# Designing a nanobody against small ubiquitin-related modifier

The target was small ubiquitin-related modifier: MSDQEAKPSTEDLGDKKEGEYIKLKVIGQDSSEIHFKVKMTTHLKKLKESYCQRQGVPMNSLRFLFEGQRIADNHTPKELGMEEEDVIEVYQEQTGGHSTI

The starting nanobody, numbered sequentially along its chain, was: QVQLVESGGALVQPGGSLRLSCAASGFTVDIIFERWYRQAPGKEREWVAGIRVSDGSTSYEDSVKGRFTISRDDARNTVYLQMNSLKPEDTAVYYCAKRARLPDGRMYVYWGQGTQVTVSS

Computed backbone of the complex, before any changes:
Amino acid sequence: MSDQEAKPSTEDLGDKKEGEYIKLKVIGQDSSEIHFKVKMTTHLKKLKESYCQRQGVPMNSLRFLFEGQRIADNHTPKELGMEEEDVIEVYQEQTGGHSTI
Amino acid sequence: QVQLVESGGALVQPGGSLRLSCAASGFTVDIIFERWYRQAPGKEREWVAGIRVSDGSTSYEDSVKGRFTISRDDARNTVYLQMNSLKPEDTAVYYCAKRARLPDGRMYVYWGQGTQVTVSS
Repeated sequence: MSDQEAKPSTEDLGDKKEGEYIKLKVIGQDSSEIHFKVKMTTHLKKLKESYCQRQGVPMNSLRFLFEGQRIADNHTPKELGMEEEDVIEVYQEQTGGHSTI
Repeated sequence: QVQLVESGGALVQPGGSLRLSCAASGFTVDIIFERWYRQAPGKEREWVAGIRVSDGSTSYEDSVKGRFTISRDDARNTVYLQMNSLKPEDTAVYYCAKRARLPDGRMYVYWGQGTQVTVSS
């Protein structure tokens, strides 16, 4: 039973090496900053969820803006033209239960 | 000074097509990304489509995917939005936005004034 012959070099163990990462700064109304490292192709829903969890507030109670425009859950940094050190601003959601697009 | 002007908005019937244009002048800035947004009455402005200048890659909001196409003519400094199979839900003022890297390294977004698209029978 040799492990050498059963283990091709193309195994998927390196799949976490895919994609380019950037750092995004999330700035709250109190001027606090939380930094997130995200893949250019990751849906920004994960960033929104993580931020809400850290703040102890419900999902969708906050709106996240990039250059003044709402970020939908399925948007990615690549789609929105984000780059390293870009800023996301956070505001209280006025009508709650918003945007899943 | 950079100026953006959208055009091509009109009244069309459901199922129709329109092509929007966004012409820009005064280019001494490095445009890196171009986007179309729309805003329906009483609604928030929403992203519709984007194109990255460096490699031409495009992206679309789910409700317009397969119906809308963003494209760019570098020679004319113009970005287009081809809109097919239009629905009443597409009724909105459409805005173009250009993201630029300024010479001092800052990012800035130029906005147009908007063009009205109305889809109704």

All structures, and all verdicts on binding, were computed rather than measured.

1. The first design made the substitution I32->N in CDR1, where isoleucine only grazed target E83. Adding it was predicted to make binding far weaker. No reliable pose emerged, and so slight an original contact did not explain the loss.

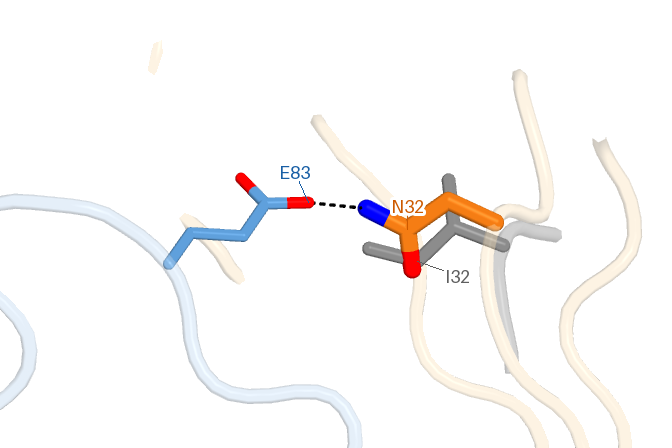
I32->N near target E83, with the old side chain gray, the new one orange and target residues blue. These views use one predicted model apiece and draw its polar contacts as dashes; the text goes by what most predictions agree on, which may be fewer bonds.

2. R99->G replaced a CDR3 arginine that lay against target F66 and E67, formed salt bridges with E67 and D86, and hydrogen-bonded to the G81 backbone. Modelled binding showed a large loss relative to the current lead, still the starting nanobody. The variant could not be placed reliably, probably because glycine had no side chain to make those contacts.

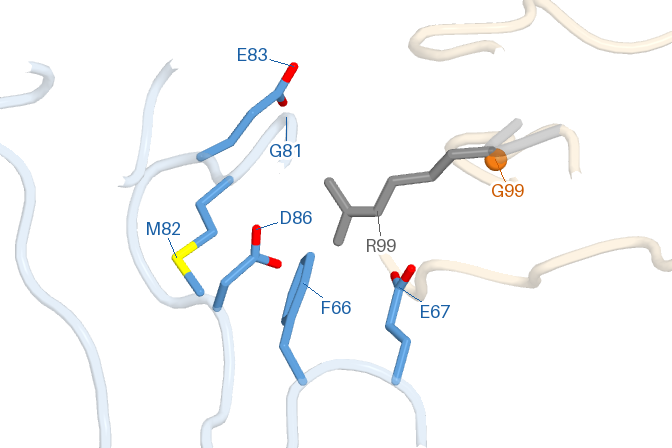
R99->G laid onto the earlier pose, with target F66, E67, G81 and D86.

3. The next change, R99->A, put alanine in place of the same salt-bridging arginine. The predicted hold on the target was far looser. The pose was again uncertain; a methyl group presumably could not replace a long, charged side chain.

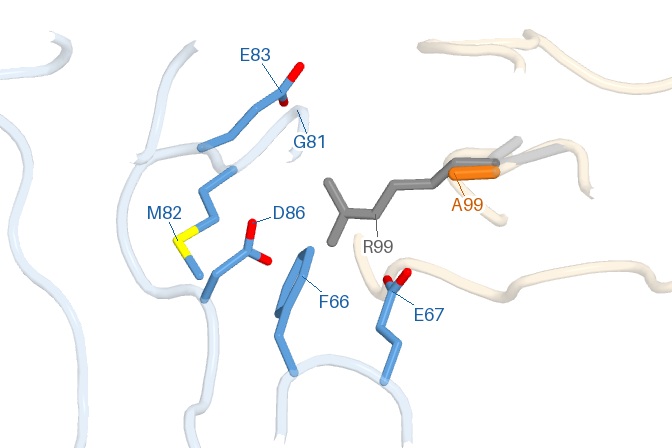
R99->A laid onto the earlier pose, with target F66, E67, G81 and D86.

4. R99->K put another positive residue where arginine paired with target E67 and D86. The prediction left the nanobody binding far less tightly. No dependable pose was found, suggesting that charge alone could not replace arginine's reach and flat, hydrogen-bonding guanidinium group.

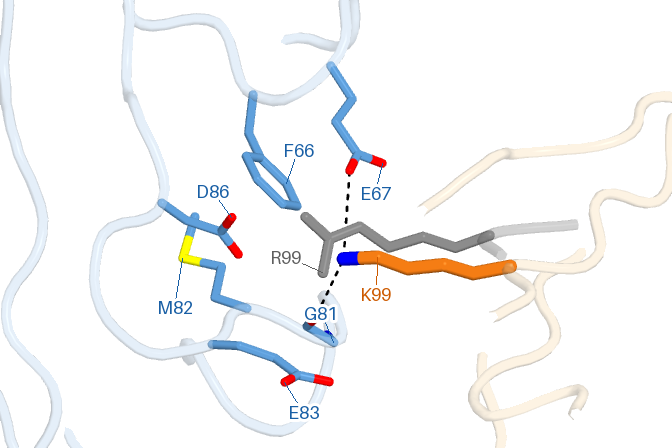
R99->K with target F66, E67, G81 and D86.

5. M107->K changed a CDR3 methionine that brushed target E67 and E83. This substitution was expected to tighten binding, and the design became the current lead. Lysine formed salt bridges with target E83 and D86, and its charge likely suited this acidic patch better than neutral methionine.

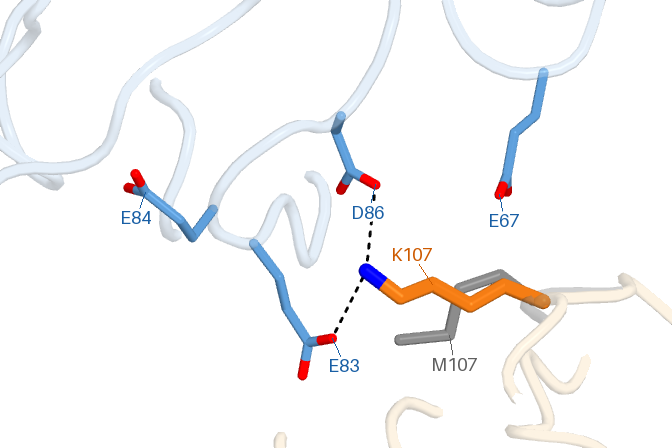
M107->K with target E67, E83, E84 and D86.

6. I32->T returned to the CDR1 isoleucine at the edge of target E83. Computed binding showed a gain over the current lead, and threonine was carried forward. It too only grazed E83, but binder R99 gained a salt bridge to that residue, and binder K107 a hydrogen bond to the target E84 backbone. Meanwhile R99 lost contact with target F66 and G81, and binder E61 lost a hydrogen bond to target H75. The benefit may have been indirect.

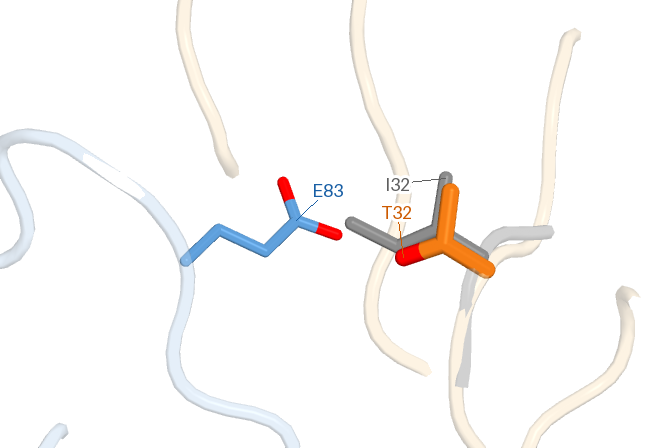
I32->T beside target E83.

7. Next came V109->R, at a CDR3 valine resting against target E67. The modelled hold became far looser. Arginine still lay against E67 but formed no salt bridge, so it may have added bulk and charge without compensation.

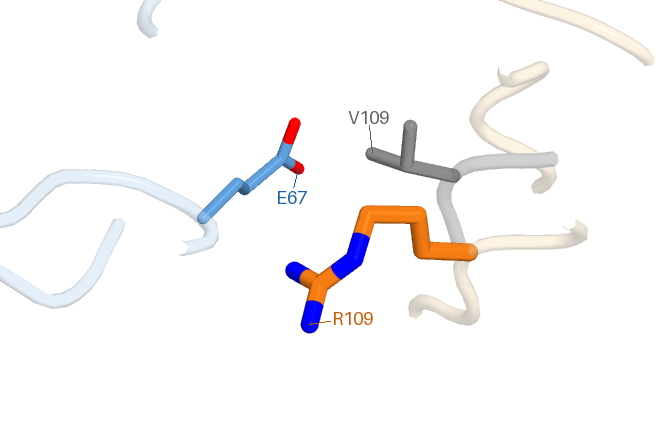
V109->R beside target E67.

8. R99->K was tried on the current lead, whose arginine bridged target E67, E83 and D86. It was predicted to leave the nanobody binding less tightly. Lysine kept the E67 and D86 contacts but lost E83, consistent with one amino group engaging fewer partners than guanidinium.

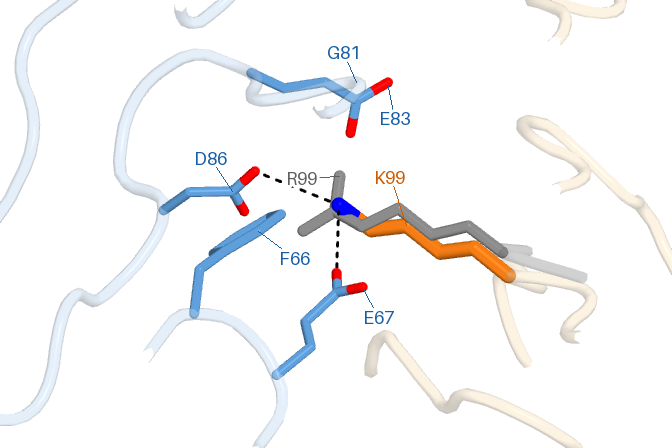
R99->K with target E67, E83 and D86.

9. R52->I replaced a CDR2 arginine in faint contact with target M40 and K78. Adding it was expected to weaken binding. Isoleucine settled against K78, but binder F33 lost its packing on target E79, perhaps the more valuable contact.

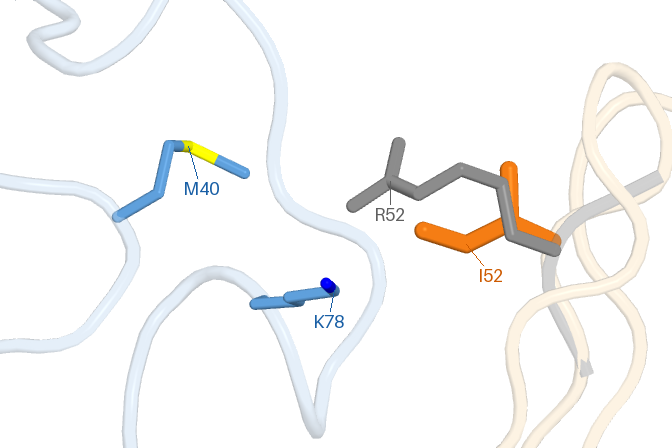
R52->I with target M40 and K78.

10. R35->Y changed a CDR1 arginine that made a salt bridge with target E67 and a hydrogen bond to the L80 backbone. Predicted binding improved, and this design became the current lead. Tyrosine kept the hydrogen bond and also packed against L80. Binder R99 regained target F66 and G81 while giving up E83. A ring bearing a hydrogen-bonding tip apparently suited this site better than a charge.

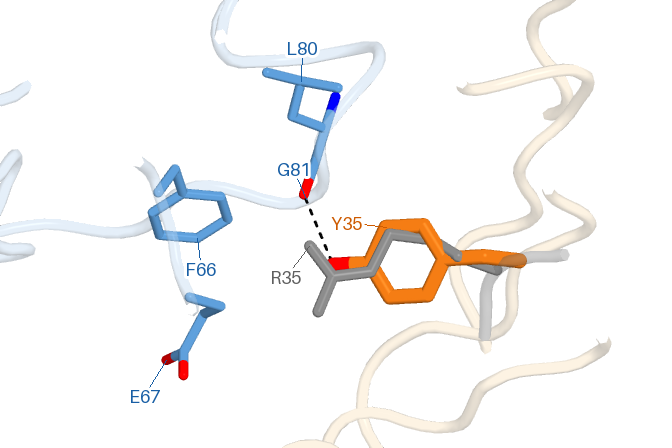
R35->Y with target F66, E67, L80 and G81.

11. The change R99->E reversed the charge of the CDR3 residue paired with target E67 and D86. The computed hold was far looser. No trustworthy pose remained, plausibly because glutamate faced repulsion where arginine had made salt bridges.

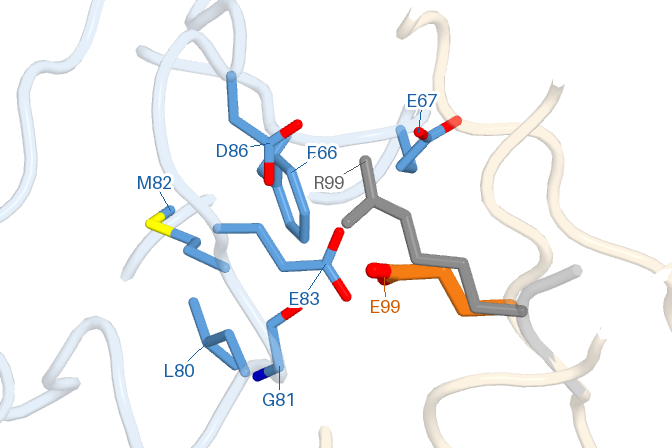
R99->E laid onto the earlier pose, with target E67, E83 and D86.

12. T32->K placed lysine where the CDR1 threonine skimmed target E83. The nanobody was predicted to bind much less tightly. Its placement was uncertain, leaving the cause unclear, but a nearby acid was evidently not enough to favor lysine.

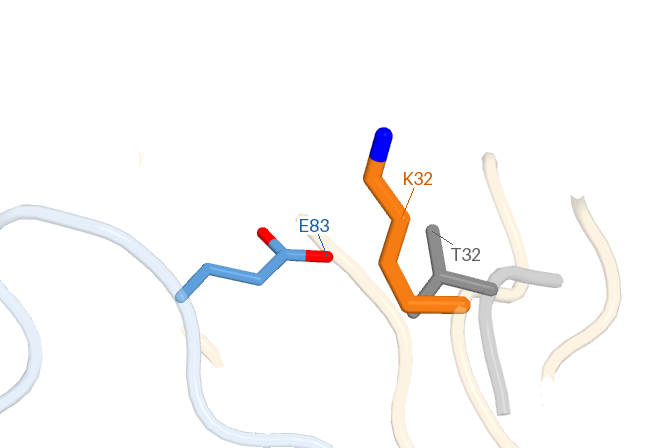
T32->K laid onto the earlier pose, beside target E83.

13. Y35->F removed the hydroxyl from the CDR1 tyrosine that leaned on target L80 and bonded to its backbone. This was expected to make binding far weaker. Phenylalanine packed against target L80 and G81 without that bond. Binder F33 lost contact with L80, although binder W47 gained a hydrogen bond to the target E79 backbone and binder R99 a salt bridge to target E83. The hydroxyl seemed to matter more than those gains.

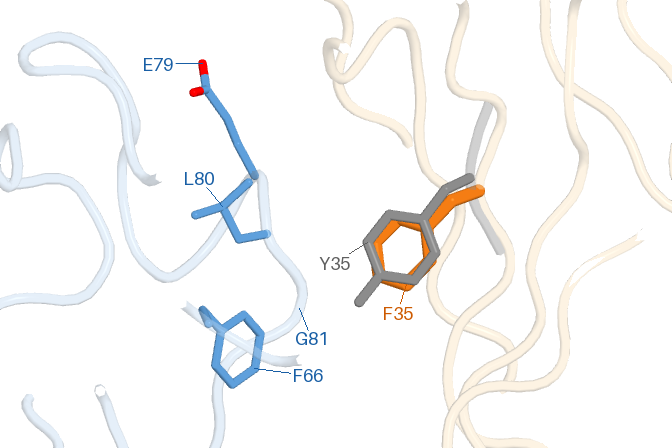
Y35->F with target F66, E79, L80 and G81.

14. R52->Y revisited the CDR2 arginine that hardly reached target M40 and K78. Modelled binding showed a loss relative to the current lead. Tyrosine packed against target K78 and G81 and hydrogen-bonded to the K78 backbone, while binder T32 gained a hydrogen bond to target E83. These added contacts did not explain the result.

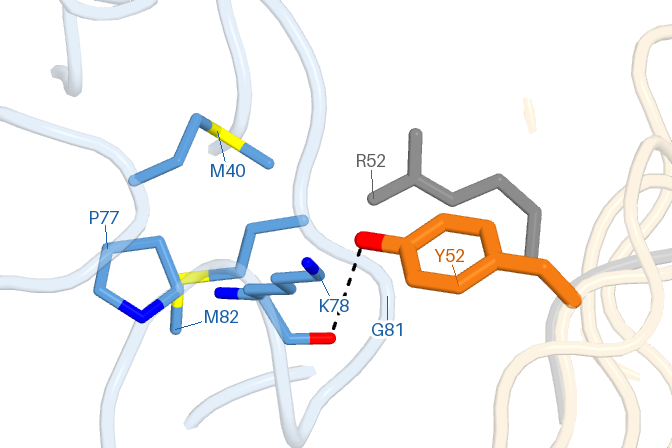
R52->Y with target M40, K78 and G81.

15. Then came S59->D, at a CDR2 serine tucked against target E79. The predicted grip was far looser. There was no reliable pose, and repulsion between neighboring carboxylates was a likely cause.

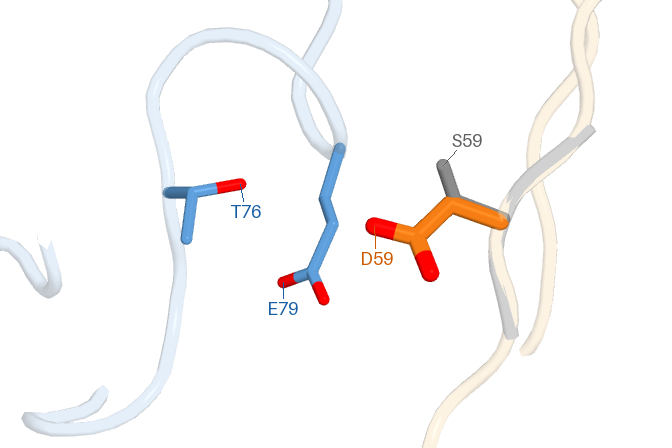
S59->D laid onto the earlier pose, with target T76 and E79.

16. Y35->I exchanged the CDR1 tyrosine bonded to target L80 for a shorter, branched residue. In the prediction, this left the nanobody binding far less tightly. Isoleucine made no lasting target contact, presumably for lack of reach. Binder R99 switched its hydrogen bond from the backbone of target G81 to that of L80, and lost its salt bridge with D86.

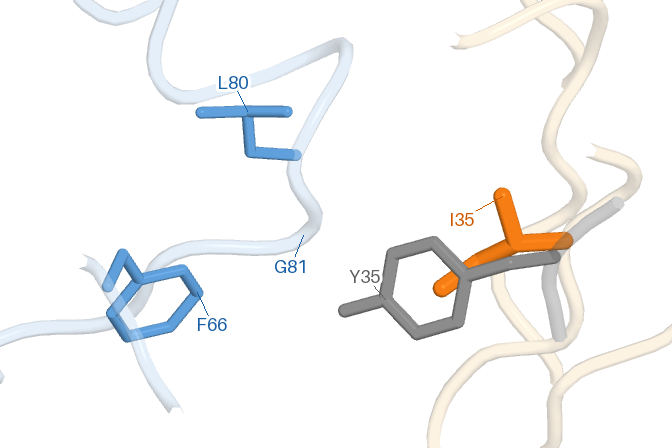
Y35->I with target F66, L80 and G81.

17. F33->L replaced a CDR1 ring lying across target E79, L80 and G81. The substitution was predicted to weaken binding greatly. The pose shifted, with leucine against target F66 and G81. Binder Y35 and Y37 picked up target E67, and binder W47 met target Q69, but Y35 lost target L80 and binder E44 lost its salt bridge with target R70. The broad ring probably helped keep the interface aligned.

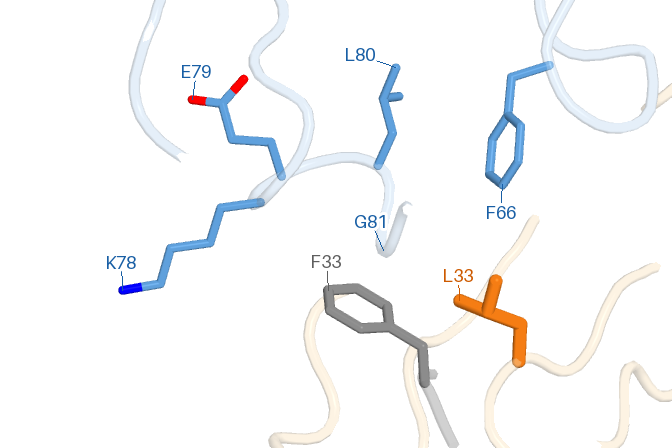
F33->L with target F66, E79, L80 and G81.

18. T32->N changed the CDR1 threonine that lightly touched target E83. Computed binding was about level with the current lead, which was retained. Asparagine hydrogen-bonded to E83 without clear benefit. It had fared far worse in the starting nanobody, so its effect seemed to depend on the surrounding sequence.

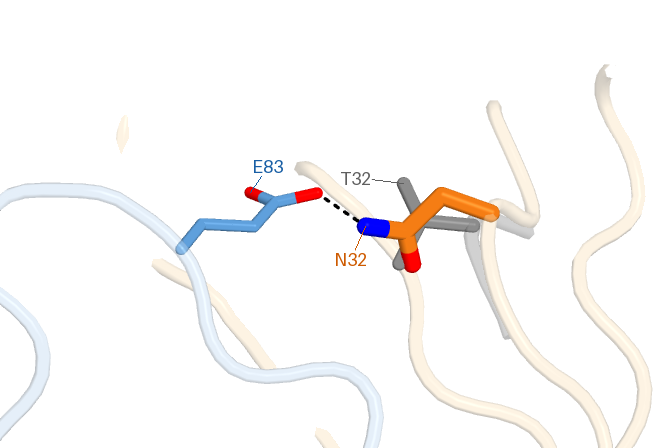
T32->N beside target E83.

19. The change Y35->E put an acid where the CDR1 tyrosine engaged target L80. The modelled hold was far looser. No convincing pose emerged, likely because glutamate could not donate a hydrogen bond and brought negative charge to an acidic surface.

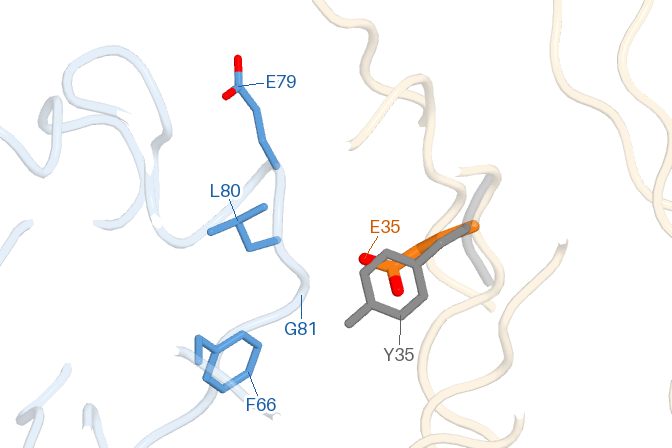
Y35->E laid onto the earlier pose, with target F66, E79, L80 and G81.

The best overall was design 10, which combined I32->T, R35->Y and M107->K. It was predicted to bind far better than the starting nanobody, with a confidently modelled interface.

Its sequence was: QVQLVESGGALVQPGGSLRLSCAASGFTVDITFEYWYRQAPGKEREWVAGIRVSDGSTSYEDSVKGRFTISRDDARNTVYLQMNSLKPEDTAVYYCAKRARLPDGRKYVYWGQGTQVTVSS

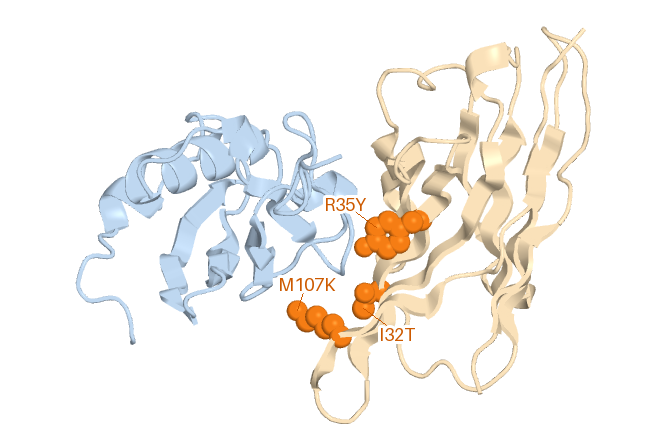
The whole final complex, with the target pale blue, the binder pale orange and side chains that differ from the start as orange spheres.

So what did this target want? The predictions favored positive CDR3 side chains facing the target's acidic E67, E83 and D86. That meant arginine specifically at binder position 99 and lysine at 107, alongside the unvaried R101. In CDR1 they favored two aromatic residues against target E79 to G81: phenylalanine at 33 for broad packing, and tyrosine at 35 for packing plus a backbone hydrogen bond. Threonine suited binder position 32, with asparagine comparable in the final background. The binder's framework supplied further contacts that were never tested by substitution: Y37 and W111 on target Q69, E44 with target R70, and W47 on target H75, E79 and L80.

The predictions disfavored acids at binder positions 35, 59 and 99, loss of the ring at 33 or the hydroxyl at 35, and isoleucine or tyrosine in place of binder R52. Nor did they reward positive charge everywhere: it helped at 107, where it formed salt bridges, but was costly at 32 and 109.